Scientist: The target is protein pafB from Mycobacteriales: MTPIGPAGATTVPAGVDLRSIVAQKVTEVPTGEQATVWVAEGRATALRRAGRSAGPRQLGGRDGEVIELEIRSSDRLAREITGYGADAIVLQPGSLRDDVLARLRAQAGALA

The starting minibinder is: SYILRYLIKAIRYYKNLLEYYYLVIEVLKEEGNEEERKEIEEFKRKMYKKFTKLLIKMREILEEEE

Modelled complex:
Amino acid sequence: MTPIGPAGATTVPAGVDLRSIVAQKVTEVPTGEQATVWVAEGRATALRRAGRSAGPRQLGGRDGEVIELEIRSSDRLAREITGYGADAIVLQPGSLRDDVLARLRAQAGALA
Amino acid sequence: SYILRYLIKAIRYYKNLLEYYYLVIEVLKEEGNEEERKEIEEFKRKMYKKFTKLLIKMREILEEEE
């Protein structure tokens, strides 16, 4: 079994069967952190292209679509979503949703 | 005037923020997450107070320019 890339800098303990470690990693691989974001119909096109559609959804009487996105940088994603205002609503995770809300509040507060 | 342009911009940002809170509250109701919903409602209430103060200030300025 050949590793396909660096998984990390951790050293393997002496005496451990590498096949067993790889098998464990495959069965115990943590799921990548993803965000689900509702986007309004016809809005946030770049965000829509960056993810995968999880289907249509109406929210607050507005037509829209749920988009699944990989969280590669929480800070970058939060900044991007904030830029869409109410056209992009974070459904999950709650921590990202709170971050976006805090950024929107700070933007409004800086003007008031 | 400078003050009016500033207030119009601030009111627009607060209106957008309040709409965002409204939609998040709808999501939390659908999820049955009553604890977080109550927290977000509290934030929305605080921001709504600030929004109405901006509207009152704008009205006062417009009345003085008559």

Colleague: Every structure and effect on binding here is a computational prediction, not a measurement.

Scientist: What does E26S+E30G, in the binder's first helix, do?

Colleague: Predicted binding is greatly reduced. Position 26 only grazes target L59 either way, but G30 loses the salt bridge to target R57, and binder N16 and Y20 lose hydrogen bonds to the target backbone. Glycine may also loosen the helix, though the substitutions' effects can't be separated.

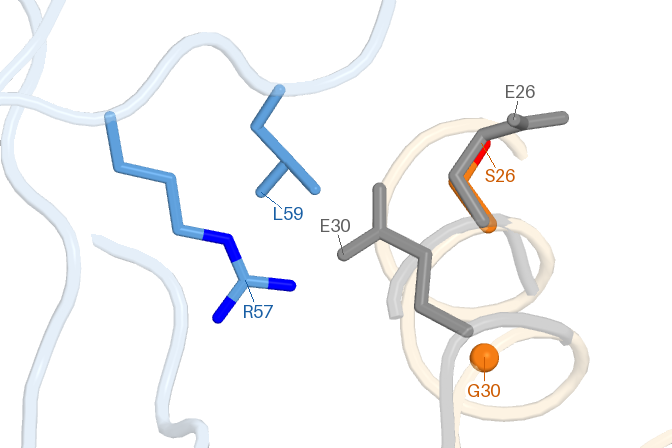
E26S+E30G near target R57 and L59, with old side chains gray, new ones orange and target residues blue. Dashes in these pictures mark polar contacts in a single prediction; the text counts only contacts that most of the models share.

Scientist: And I40L, in the second helix?

Colleague: It is a far better predicted binder and becomes the parent. Either side chain just brushes target L101, but binder F43 now rests against target R105. Leucine suits helices better than beta-branched isoleucine, so it may help this helix settle against the target.

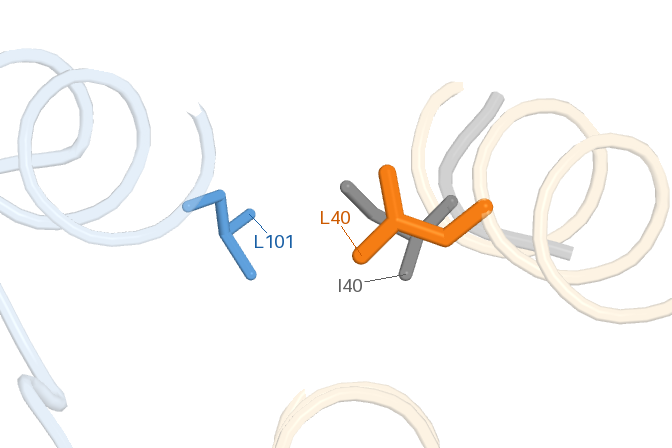
I40L beside target L101.

Scientist: What about E41Q+K50A, in the same helix?

Colleague: This candidate is predicted to bind far worse. Neither position holds a target contact, before or after. Binder Y20 loses its packing against target A88, but the contacts don't explain so large a drop.

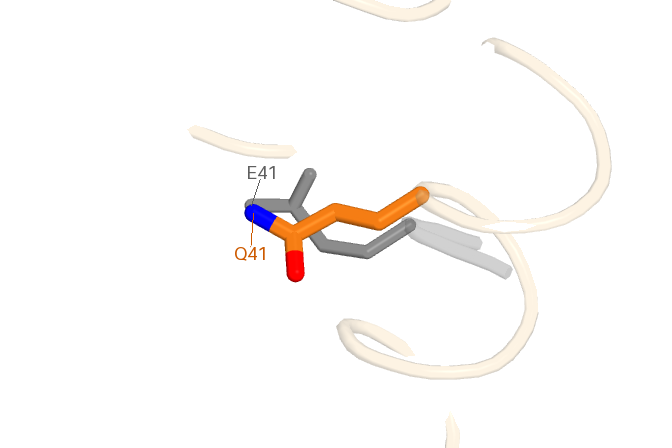
E41Q, with no target residue close enough to show.

Scientist: How does K9R+E31R, in the first helix, fare?

Colleague: Predicted binding is reduced. Position 9 still leans on target L111, while position 31 loses its faint contact with target L91 and R97. Repulsion between the new R31 and nearby target arginines is one possible cause.

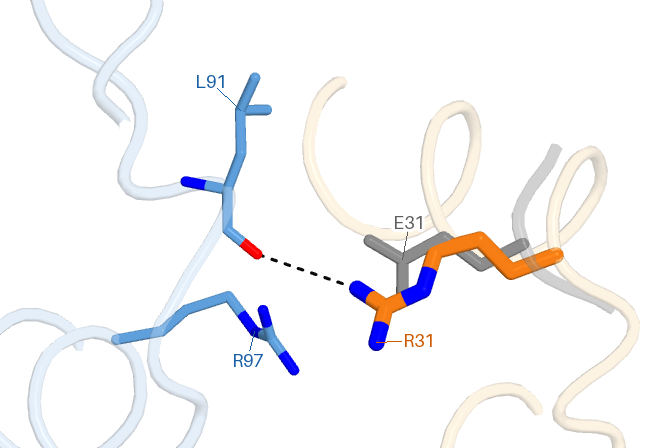
E31R near target L91 and R97.

Scientist: And V27A+K57R, one in each helix?

Colleague: Predicted binding is improved, and both join I40L in the parent. Valine sits against target L59 and L91, whereas alanine only skims them and target R57. Binder position 57 stays off the interface, and binder M47 regains packing against target R105. A smaller residue at 27 may let the binder seat differently, but neither substitution is tested alone.

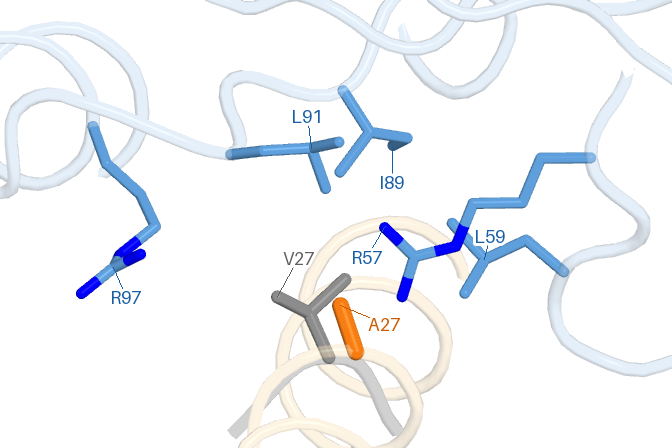
V27A among target R57, L59, I89, L91 and R97.

Scientist: What happens with Y21Q, in the first helix?

Colleague: It is a poorer predicted binder. Glutamine keeps the hydrogen bond to target R105 but gives up the ring's contact with target L101. Binder Y20 and M47 also lose some packing, although E26 gains some. The ring's nonpolar surface seems to matter.

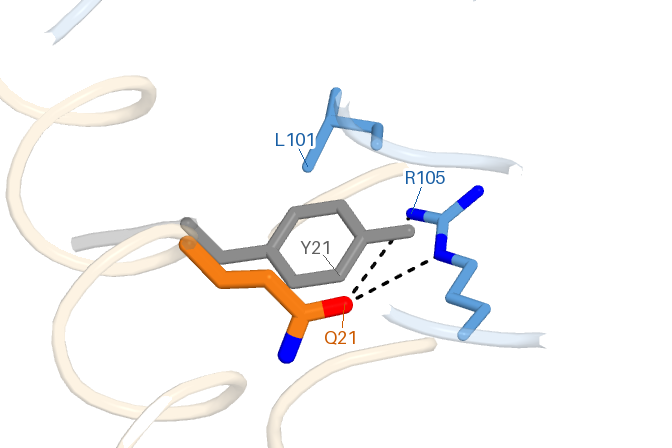
Y21Q beside target L101 and R105.

Scientist: And Y6M+E19A, along that helix?

Colleague: Predicted binding is essentially unchanged, so the parent stays. M6 loses tyrosine's hydrogen bond and most of its contact with target L111. A19 drops the salt bridge to target R62 and hardly reaches target A86. Those interactions appear dispensable.

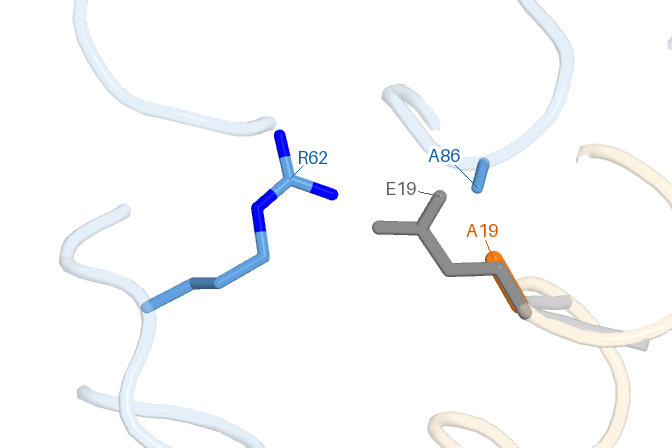
E19A near target R62 and A86.

Scientist: What of Y22R+E26D, a helical turn apart?

Colleague: It is predicted to bind about as well, and isn't kept. Both new side chains hydrogen-bond to the backbone of G60 in a target loop, and D26 also nestles against target L59. Such bonds may only repay the cost of displacing water.

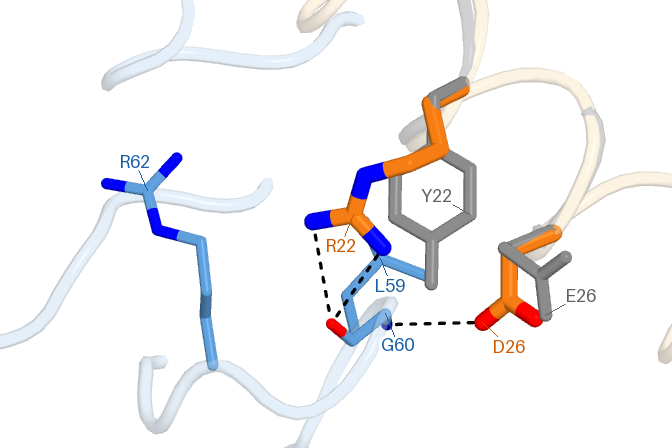
Y22R+E26D near target L59, G60 and R62.

Scientist: How about Y20Q+E36A, one in each helix?

Colleague: Predicted binding is sharply reduced. Binder Y20 fills a pocket lined by target G85, A86, A88, I89, V100, L101 and L104, hydrogen-bonding to the backbone of A88 and V90. Glutamine bonds to G85 instead and keeps only part of that packing. The salt bridges from binder E36 to target R97 and binder E19 to target R62 also vanish. An underfilled pocket is a likely cause, though E36A may contribute.

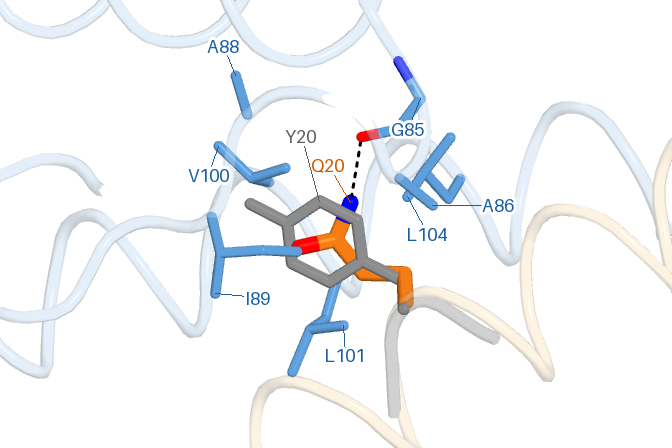
Y20Q among target G85, A86, A88, I89, V100, L101 and L104.

Scientist: And E30Y alone, late in the first helix?

Colleague: The candidate is predicted to bind worse. Tyrosine forfeits the salt bridge to target R57 and finds no lasting replacement. Binder L40 and M47 lose their packing, though Y21 gains some against target R105. The charge pair may help hold the whole binder in position.

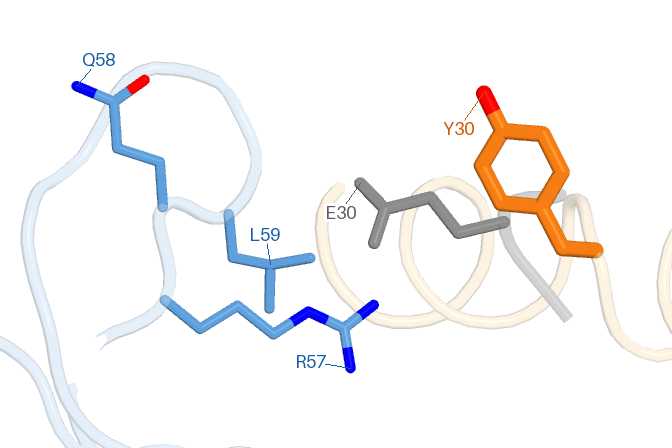
E30Y near target R57, Q58 and L59.

Scientist: What about E30I+L54F?

Colleague: It is a much poorer predicted binder. Isoleucine cannot pair with target R57, and F54, in the second helix, loses leucine's contact with target A112. Binder L40, F43 and M47 all lose their packing too. That fits a need for acid at 30, although the bulkier F54 may add to the damage.

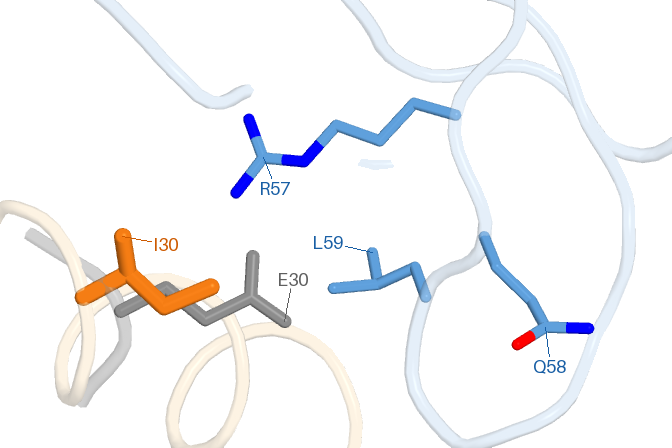
E30I near target R57, Q58 and L59.

Scientist: And E19D+F43M?

Colleague: Predicted binding holds about level, and the parent stays. The shorter aspartate loses the salt bridge to target R62, again with no apparent cost. In the second helix, methionine takes over phenylalanine's place against target R105, suggesting that a ring is optional there.

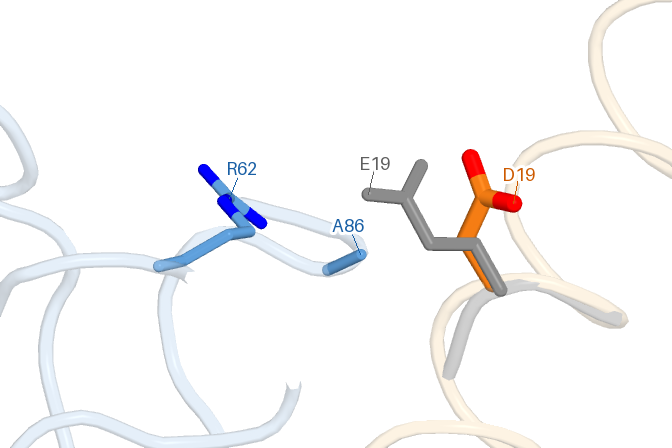
E19D near target R62 and A86.

Scientist: What does N16T+E39R, one in each helix, give?

Colleague: A better predicted binder, which becomes the parent. T16 stays against target G85 but loses the hydrogen bond to the backbone of target A86. R39 forms a salt bridge with target D98, where glutamate has no stable partner. Since D98 also lies near binder E36, a positive charge plausibly eases that repulsion, but the gain belongs to the pair.

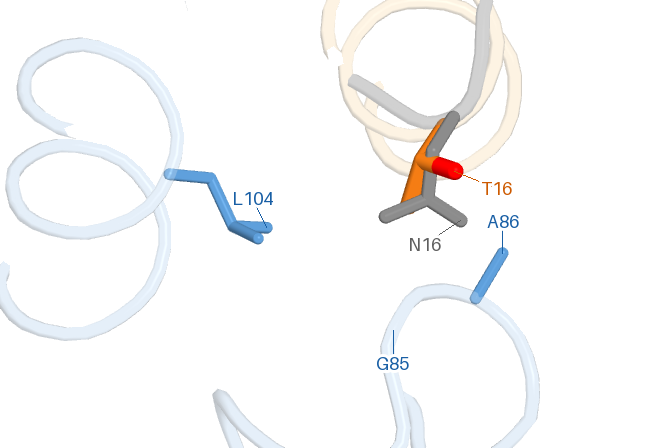
N16T near target G85, A86 and L104.

Scientist: And shortening two acids, with E31D+E36D?

Colleague: Predicted binding is about the same, so neither is kept. D36 preserves the salt bridge to target R97, and D31 trades a glancing contact with target L91 for a bridge to target R57. That arginine already pairs with binder E30, so another partner may add little.

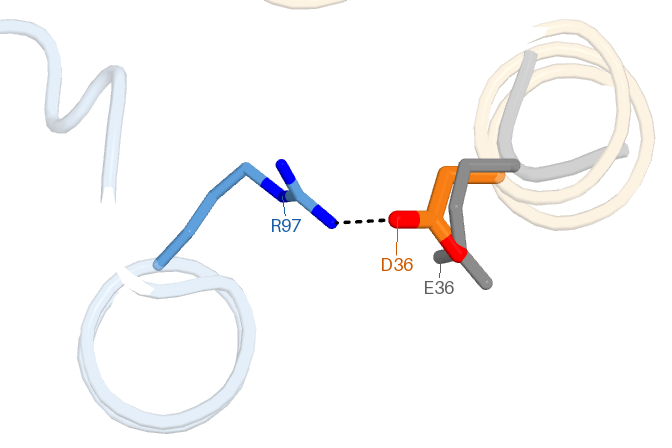
E36D beside target R97.

Scientist: How about the neighbors Y21F+Y22N?

Colleague: Predicted binding is reduced. F21 still covers target L101 but lacks the hydroxyl that bonds to target R105, and N22 lets go of target G60. Binder E26 picks up contacts with target L59 and G60, while binder Y20 slips off target A86. Either substitution could be responsible.

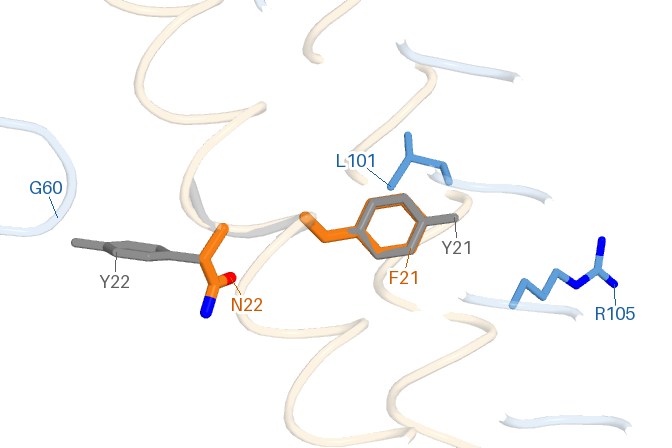
Y21F+Y22N near target G60, L101 and R105.

Scientist: And K9M+M47E, one in each helix?

Colleague: It is a comparable predicted binder, and the parent stays. M9 lies against target L111 and E47 against target R105, as their predecessors do. Both positions seem to accept varied long side chains, and the glutamate gains no salt bridge.

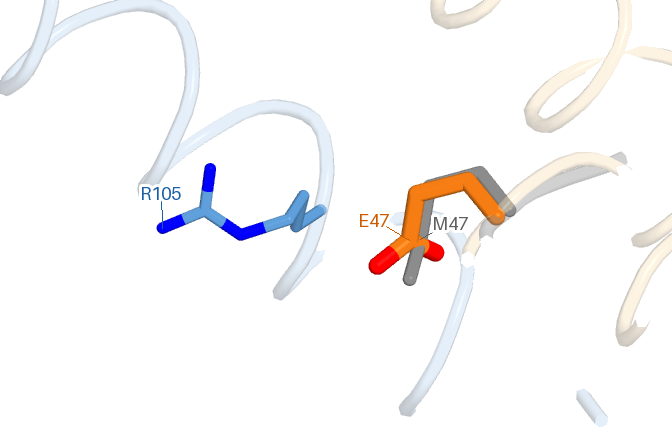
M47E beside target R105.

Scientist: What about Y6R+E31D, at opposite ends of the first helix?

Colleague: Predicted binding is effectively unchanged, so neither carries forward. R6 keeps contact with target L111 and adds hydrogen bonds to the backbone of target A110 and L111, while D31 again pairs with target R57. Extra polar contacts at these edges apparently bring little.

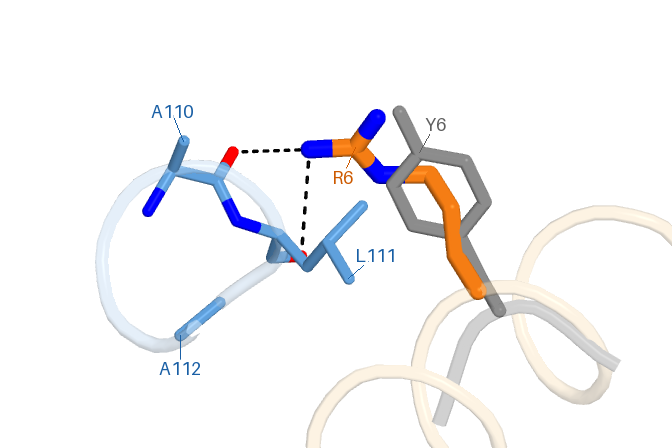
Y6R near target A110, L111 and A112.

Scientist: Which design comes out best overall?

Colleague: The one carrying N16T+V27A+E39R+I40L+K57R. It is predicted to bind far better than the start, with a confidently modelled interface: SYILRYLIKAIRYYKTLLEYYYLVIEALKEEGNEEERKRLEEFKRKMYKKFTKLLIRMREILEEEE

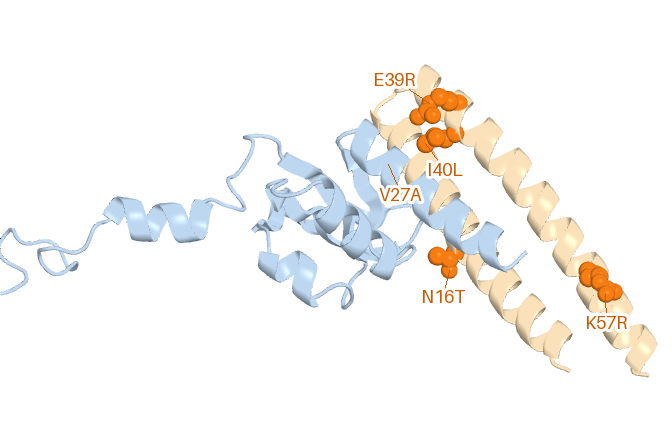
The final complex, with the target pale blue, the binder pale orange and side chains that differ from the start as orange spheres.

Scientist: So what does this target want from a binder?

Colleague: The predictions favor a first helix with tyrosine at 20, filling the pocket around target I89, V100 and L104 and bonding to its backbone. They also favor tyrosine at 21, reaching both target L101 and R105, and an acid at 30 facing target R57. On the second helix, they favor leucine at 40 by target L101, with long side chains at 43 and 47 against target R105. A small residue at 27 and arginine at 39, opposite target D98, look useful, though each arrives with another substitution. Binder positions 6, 9 and 19 tolerate change, and either acid serves at 36 against target R97.

The predictions argue against removing the acid at 30 or replacing the ring at 20 or 21 with glutamine, and more tentatively against a positive charge at 31. Additional hydrogen bonds around the rim bring no clear predicted gain, and positions off the interface, such as 41 and 50, can't be assumed free to change.